Client: The target is bacterial gluconokinase.

Target sequence: MVIVVMGVSGAGKTTVGRALAETLGWPFYDGDDFHPPANIEKMRRGVPLTDADRRPWLEALQALIARHLQEGRPAVVACSALKRSYRDVLRRAGEGVRFVHLAADYETIRRRLETRQGHFFDPKLLQSQFDDLEAPDADEALILEAARPVSALVRAIITRWNLQGRR

Starting minibinder: MGFLRYMTGRQQREFLYFYRLAEKRAREAGALDALRRLHREVEAAETPAQAVWAIVQVLRRYMTADELEAMLELYKEVTQ

Predicted starting complex, target first:
Amino acid sequence: MVIVVMGVSGAGKTTVGRALAETLGWPFYDGDDFHPPANIEKMRRGVPLTDADRRPWLEALQALIARHLQEGRPAVVACSALKRSYRDVLRRAGEGVRFVHLAADYETIRRRLETRQGHFFDPKLLQSQFDDLEAPDADEALILEAARPVSALVRAIITRWNLQGRR
Amino acid sequence: MGFLRYMTGRQQREFLYFYRLAEKRAREAGALDALRRLHREVEAAETPAQAVWAIVQVLRRYMTADELEAMLELYKEVTQ
């Protein structure tokens, strides 16, 4: 099984994903580490990525997920995965892909990011992520409120798929 | 390979180990297009990040999850 923790920037994907992985004894991957150098340069300049820019990124993540599934070795991956088509690419890695959506409204995330980033915060970049978000329904993902404590989010994920006592 | 001068000795050894492993795995799989792409991209690379990414692209299909994880750690180091 591979668990993909998804949501907009600032939703807590990395924090929750790391805490989940530590609790389960699973490896953790930050999906942003799989961007090609050209994408990293665009992101440093504040230039939004296109779908074409995202394709090699999503394919690299899919390949990693597929290797874990083929080897029977679980993992946690943090990936924004905002559009259904992006989640479809990741899901094609195999039957064991599970999505967790850390859901929050714009103002909640805006306040978090303003506190963390100060004058480097760009509300237009956050708005573009909410504009891109095609929120999964309950059939596609476990939907959790991002405002909950990290420990509660981790317990909810473990309970949902009965993960405790495995690995 | 001019980009090697921007890497530490440990990073150079890790890069060369994974480069040779990627070549071996691509040859064993008969993946001639992947092997040609690996050689072209590594030879053309101007930065360590570009060179390591070329290996990640080959390895994602031909190496273990642990090997990919090790490559990603090297990639993180050289992209900062």
């Amino acid at each position: 099984m591979v668990i993909v923790v998804m949501g907009v920037s600032g939703a807590g994907k990395t924090t929750v994903g790391r805490a989940l992985a530590e609790t389960l004894g699973w490896p953790f991957y930050d999906g942003d580490d799989f961007h090609p150098p050209a994408n990293i340069e665009k992101m440093r300049r504040g230039v939004p990525l296109t779908d074409a820019d995202r394709r090699p990124w999503l394919e690299a993540l899919q390949a990693l997920i597929a290797r874990h599934l083929q080897e029977g070795r679980p993992a946690v991956v943090a990936c924004s995965a905002l559009k259904r088509s992006y989640r479809d690419v990741l899901r094609r890695a195999g039957e064991g892909v599970r999505f967790v959506h850390l859901a929050a409204d714009y103002e909640t995330i805006r306040r978090r990011l303003e506190t963390r980033q100060g004058h480097f915060f760009d509300p237009k970049l956050l708005q573009s992520q909410f504009d891109d978000l095609e929120a999964p329904d309950a059939d596609e993902a476990l939907i959790l409120e991002a405002a909950r404590p990290v420990s509660a989010l981790v317990r909810a994920i473990i309970t949902r798929w009965n993960l405790q006592g495995r690995r | 390979m001019g980009f090697l001068r921007y890497m530490t000795g440990r990073q150079q050894r890790e890069f060369l180990y994974f480069y040779r492993l990627a070549e071996k795995r691509a040859r064993e799989a008969g993946a001639l297009d992947a092997l040609r792409r690996l050689h072209r991209e590594v030879e053309a690379a101007e930065t360590p990040a570009q060179a390591v990414w070329a290996i990640v692209q080959v390895l994602r299909r031909y190496m273990t999850a642990d090997e990919l994880e090790a490559m990603l750690e090297l990639y993180k180091e050289v992209t900062q």

Consultant: All the structures and binding outcomes here are computed predictions, and none is a measurement.

Client: What does Y75M, in the binder's fifth helix, do?

Consultant: It gives a predicted loss. Y75 hydrogen-bonds to the backbone of target H35 and rests against target P37, whereas methionine only grazes target D33 and H35. Binder W53 also shifts, trading target F34 for P56. Methionine has neither a ring nor a hydroxyl, which probably explains the cost. The starting design remains the parent, the best so far and the base for further mutations.

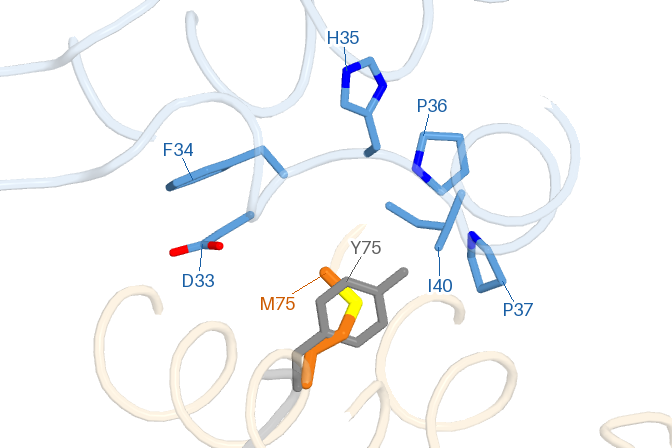
Y75M near target D33, H35 and P37, with the old side chain gray, the new one orange and target residues blue. Each close-up shows one of several predicted models, with close polar atoms joined by dashes; only those that persist from model to model count as bonds in the text.

Client: And K76T, next door?

Consultant: The predicted loss is large. K76 lies against target D33 and forms a salt bridge with it. The mutant has no reliable placement on the target, so its contacts are unknown, but a short, uncharged threonine presumably cannot replace that long, positive side chain.

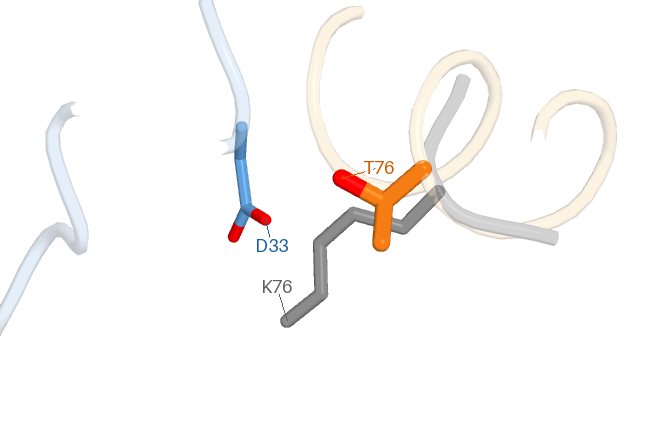
K76T beside target D33.

Client: What about L68W with Y75I, both in that helix?

Consultant: Together they bring a large predicted loss, with no dependable bound structure. In the parent, L68 sits against target L64, and Y75 meets target H35 and P37. Tryptophan may crowd the first site, and isoleucine cannot supply tyrosine's hydrogen bond at the second. This pair alone doesn't separate the two effects.

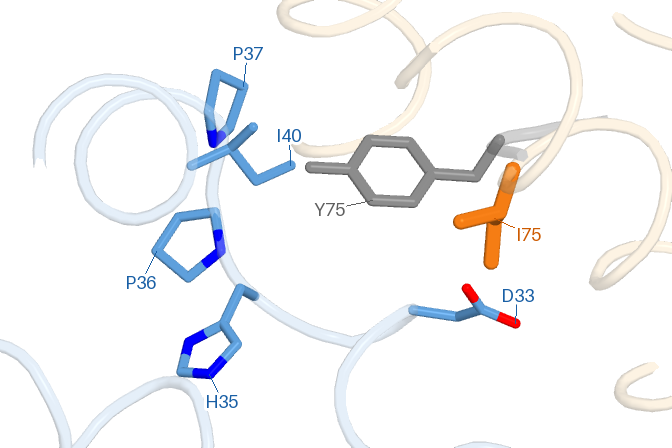
Y75I near target H35, P37 and I40.

Client: How does the same helix take two arginines, L72R and K76R?

Consultant: With a large predicted loss, and the mutant's position on the target is uncertain. L72 normally covers target F34, so arginine would put a charge against a nonpolar ring. At binder position 76 it preserves the positive charge facing target D33. Chemistry makes L72R the likelier cause, though that is an inference.

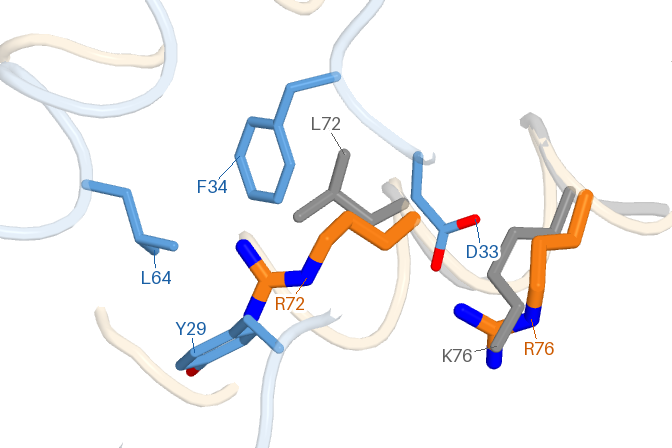
L72R and K76R overlaid on the parent's pose, with target Y29, D33, F34 and L64.

Client: What happens with H39L, in the binder's third helix, plus Y75F?

Consultant: A large loss is predicted, and no convincing complex emerges. Binder H39 has no consistent contact with the target. Phenylalanine keeps the ring of Y75 but lacks the hydroxyl that bonds to the backbone of target H35. That suggests the hydroxyl matters, although H39L could also disturb the binder's own fold.

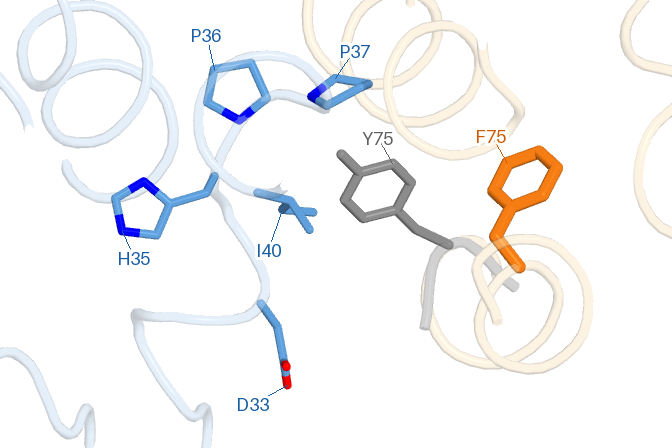
Y75F superimposed on the parent's pose, near target H35, P37 and I40.

Client: And E69M with K76R, both in the fifth helix?

Consultant: The prediction is essentially unchanged, so the parent stays. Methionine leans on target Y29 as glutamate does, and arginine keeps the salt bridge to target D33. Either long, positive side chain seems to serve at position 76, which strengthens the suspicion that L72R spoils the double-arginine mutant.

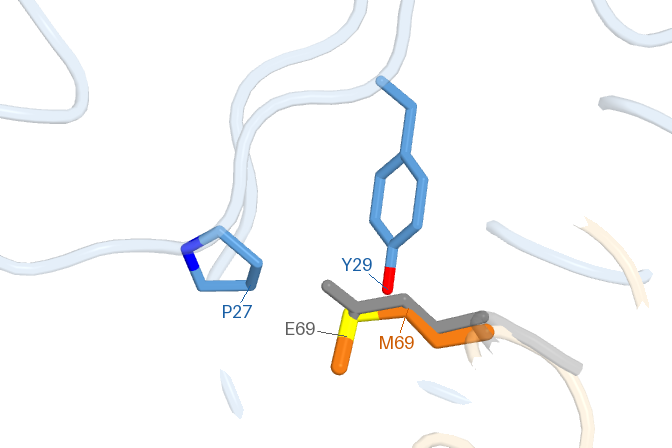
E69M beside target P27 and Y29.

Client: What about W53Y, in the binder's fourth helix, with E69D?

Consultant: That mutant shows a large predicted loss and cannot be placed with confidence. W53 spreads across target F34, H35, P36 and P37, and tyrosine's smaller ring may cover that stretch poorly. E69D shortens the side chain next to target Y29 at the same time, so either mutation could contribute.

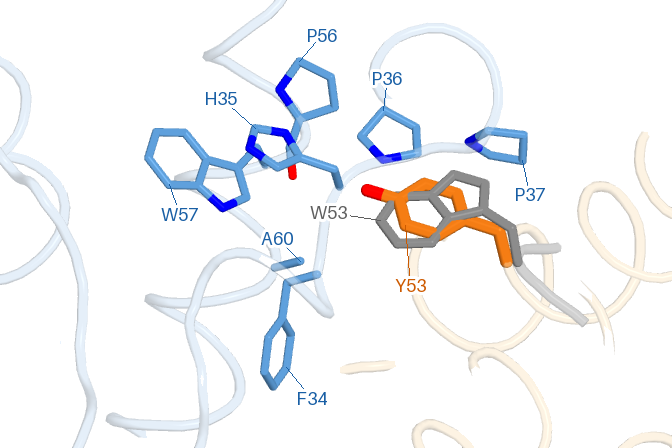
W53Y near target F34, H35, P36 and P37.

Client: How does Y75I fare by itself?

Consultant: It is a large predicted loss, again without a trustworthy complex. So Y75I needs no help from L68W to do that much harm. Short, branched isoleucine probably cannot reproduce the ring's fit against target P37, and it has no hydroxyl for the backbone of target H35.

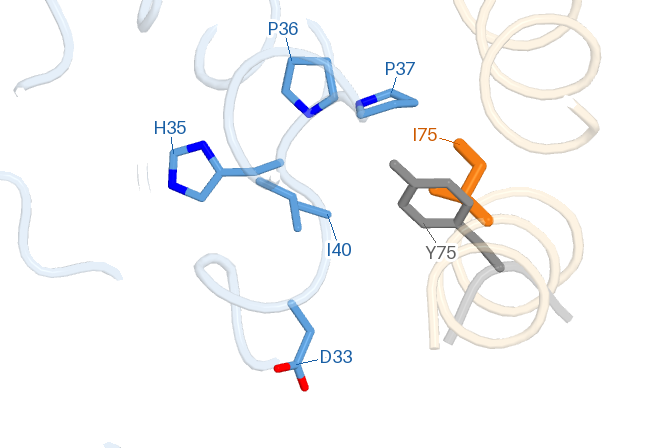
Y75I with target D33, H35, P36, P37 and I40.

Client: What does R60V do in the fourth helix?

Consultant: It yields a predicted gain, and this mutant becomes the parent. R60 forms a salt bridge with target E59 and touches target A63. Valine gives up the bridge and keeps the contact with alanine. A compact nonpolar group may suit that surface better than a flexible, charged one, and exposed salt bridges often contribute little because water competes for both partners. No new contact accounts for the gain, though.

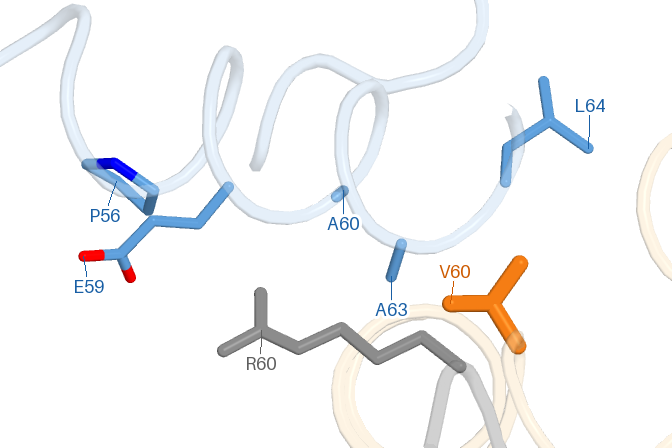
R60V near target E59, A63 and L64.

Client: On that parent, what about T64S, in the loop before the fifth helix, with Y75Q?

Consultant: The result is a large predicted loss. Binder position 64 stays peripheral: threonine brushes target R67, and serine brushes R67 and E71. Y75 bonds to the backbone of target H35 and here rests on target P37 and I40, while glutamine bonds to the backbone of target D33 instead and loses that packing. Binder K76 also ends up near target R18, a like charge. Y75Q looks the likelier cause, suggesting that a hydrogen bond elsewhere is no substitute.

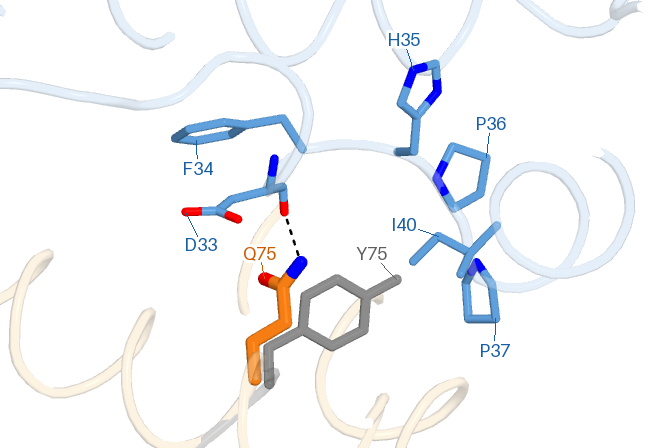
Y75Q near target D33, H35, P37 and I40.

Client: And M63A, in the same binder loop, together with E69D?

Consultant: This pair is a predicted gain, and both mutations join R60V in the parent. Binder position 63 keeps its backbone hydrogen bond to target R67, which needs no particular side chain. Aspartate at 69 only skims target Y29, where glutamate makes fuller contact. These contacts don't explain the gain, and neither mutation can take the credit alone. Since E69D is tolerated here, W53Y becomes the stronger suspect in their earlier pairing.

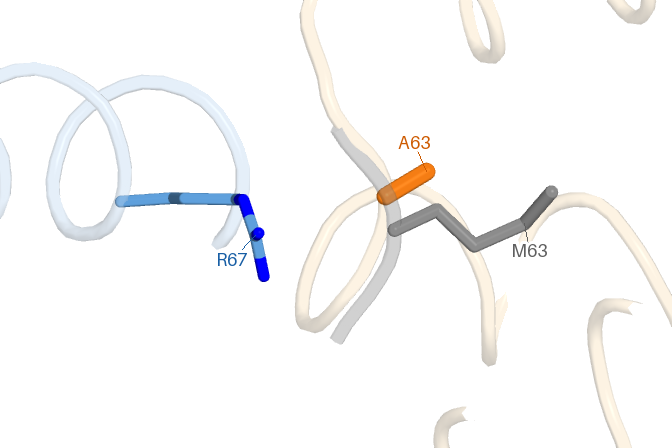
M63A beside target R67.

Client: What comes of W53I with V60L in the fourth helix?

Consultant: A large predicted loss, with the bound arrangement left uncertain. Isoleucine lacks the broad ring that W53 lays over target F34 through P37. V60 contacts target F34 and A63 in this parent, and the longer leucine may fit there less well. Both mutants that replace W53 do badly, though each carries a second mutation.

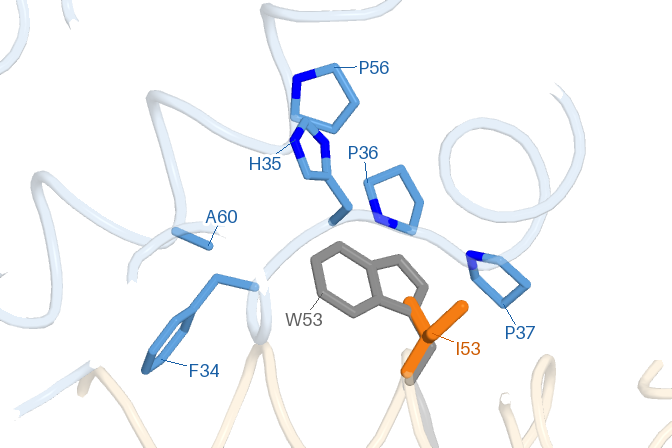
W53I overlaid on the parent's pose, with target F34, H35, P36 and P37.

Client: What about T64S alone?

Consultant: There is no appreciable predicted change, and the parent keeps threonine. Either side chain makes only glancing contact with target R67. Binder Y62 loses its backbone hydrogen bond to that arginine at no evident cost. This points further to Y75Q as the trouble in the earlier pair.

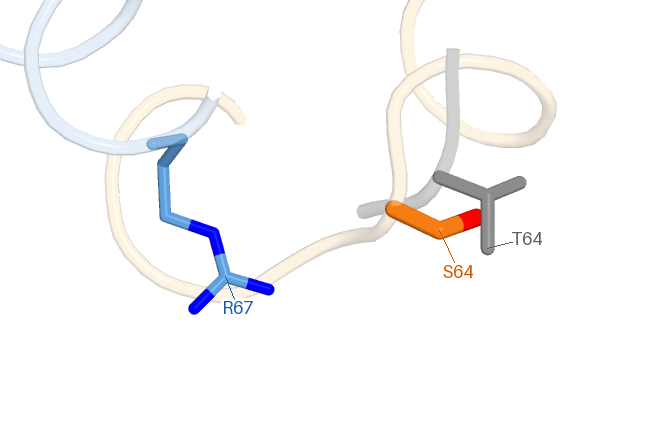
T64S next to target R67.

Client: And Y62P, at the end of the fourth helix?

Consultant: Proline there causes a large predicted loss. The backbone hydrogen bond from Y62 to target R67 disappears, and proline makes no lasting contact with the target. Yet T64S sheds the same bond harmlessly, so the bond alone is a poor explanation. More likely proline, with its constrained ring and missing amide hydrogen, distorts the helix end and the loop that follows.

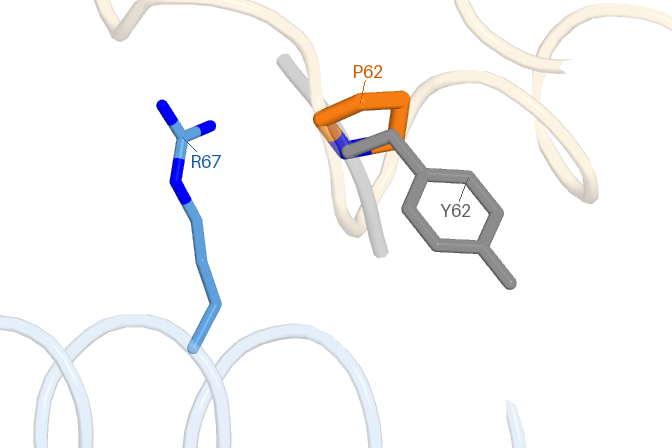
Y62P near target R67.

Client: How does D69F do in the fifth helix?

Consultant: It is predicted to be about level with the parent, so aspartate stays. Phenylalanine lies against target P27, F28 and Y29, where aspartate hardly reaches Y29. Meanwhile binder L68 picks up target F34, and binder L72 loses target Y29. These shifts may offset one another, and a larger contact patch need not improve predicted binding.

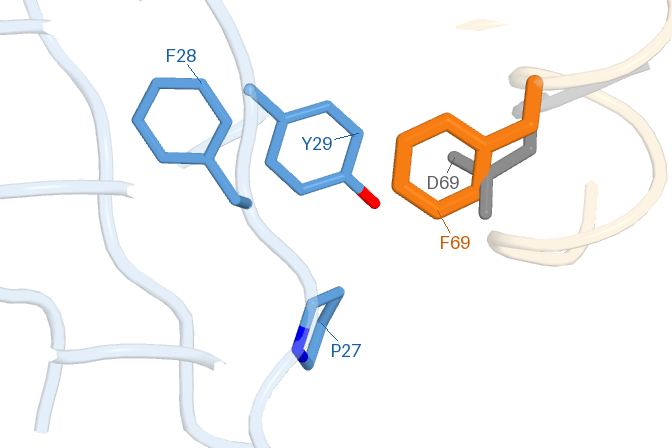
D69F alongside target P27, F28 and Y29.

Client: What about A65V, at the start of that helix?

Consultant: It produces a predicted gain and is carried forward. In the parent, alanine only lightly touches target Y29 and H68. Valine nestles against target R67, H68, E71 and R73 and makes a backbone hydrogen bond to E71, a bond the starting design also has. Its extra methyl groups plausibly fill space along the nonpolar parts of those side chains. The gain comes even though binder Y62 loses its backbone bond to target R67.

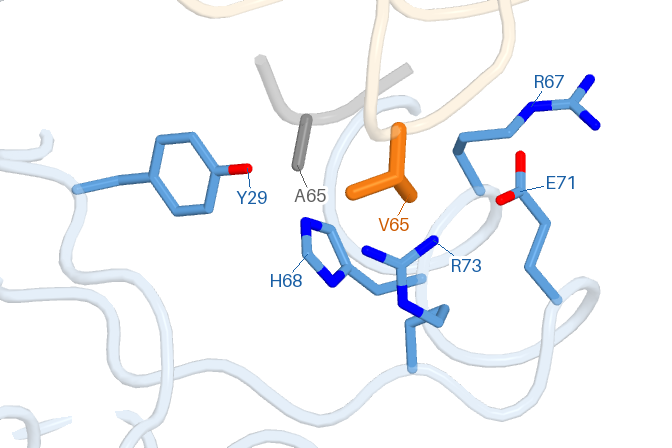
A65V among target Y29, R67, H68, E71 and R73.

Client: Which design is best overall?

Consultant: The one carrying R60V, M63A, A65V and E69D. It shows a large predicted gain over the start, and its interface is modelled with confidence.

Final sequence: MGFLRYMTGRQQREFLYFYRLAEKRAREAGALDALRRLHREVEAAETPAQAVWAIVQVLVRYATVDELDAMLELYKEVTQ

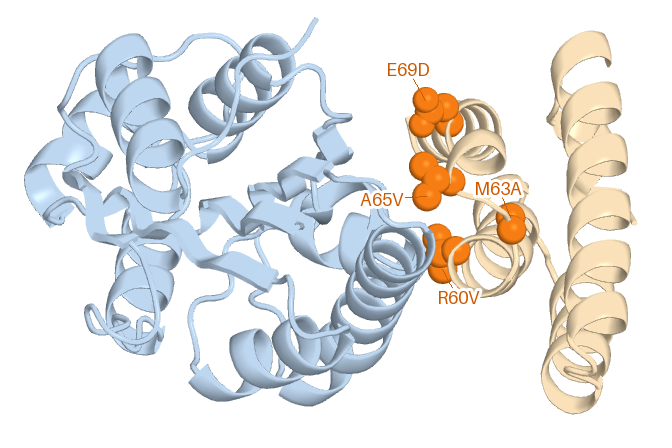
The whole final complex, with the target pale blue, the binder pale orange and the side chains that differ from the start as orange spheres.

Client: So what does this target want from a binder?

Consultant: The predictions favor two aromatic binder residues on the target's F34 to P37 stretch. Y75 has the firmest support, with its ring on target P37 and its hydroxyl bonded to the backbone of target H35. W53 supplies a broad ring, though its evidence comes from double mutants. They also favor lysine or arginine at binder position 76, opposite target D33, and probably a nonpolar residue like L72 over target Y29 and F34.

Compact valines are favored at binder positions 60 and 65, facing target A63 and the patch around target H68 and E71 respectively. Binder position 63 bonds to target R67 through its backbone, so alanine suffices, while positions 64 and 69 tolerate some variation. Binder D66 pairs with target R73, and binder T79 meets target I40 and R44, but no mutant tests either.

The predictions argue against replacing Y75, putting a short neutral residue at 76 or introducing proline at 62, and, less directly, against shrinking W53 or placing a charge at 72.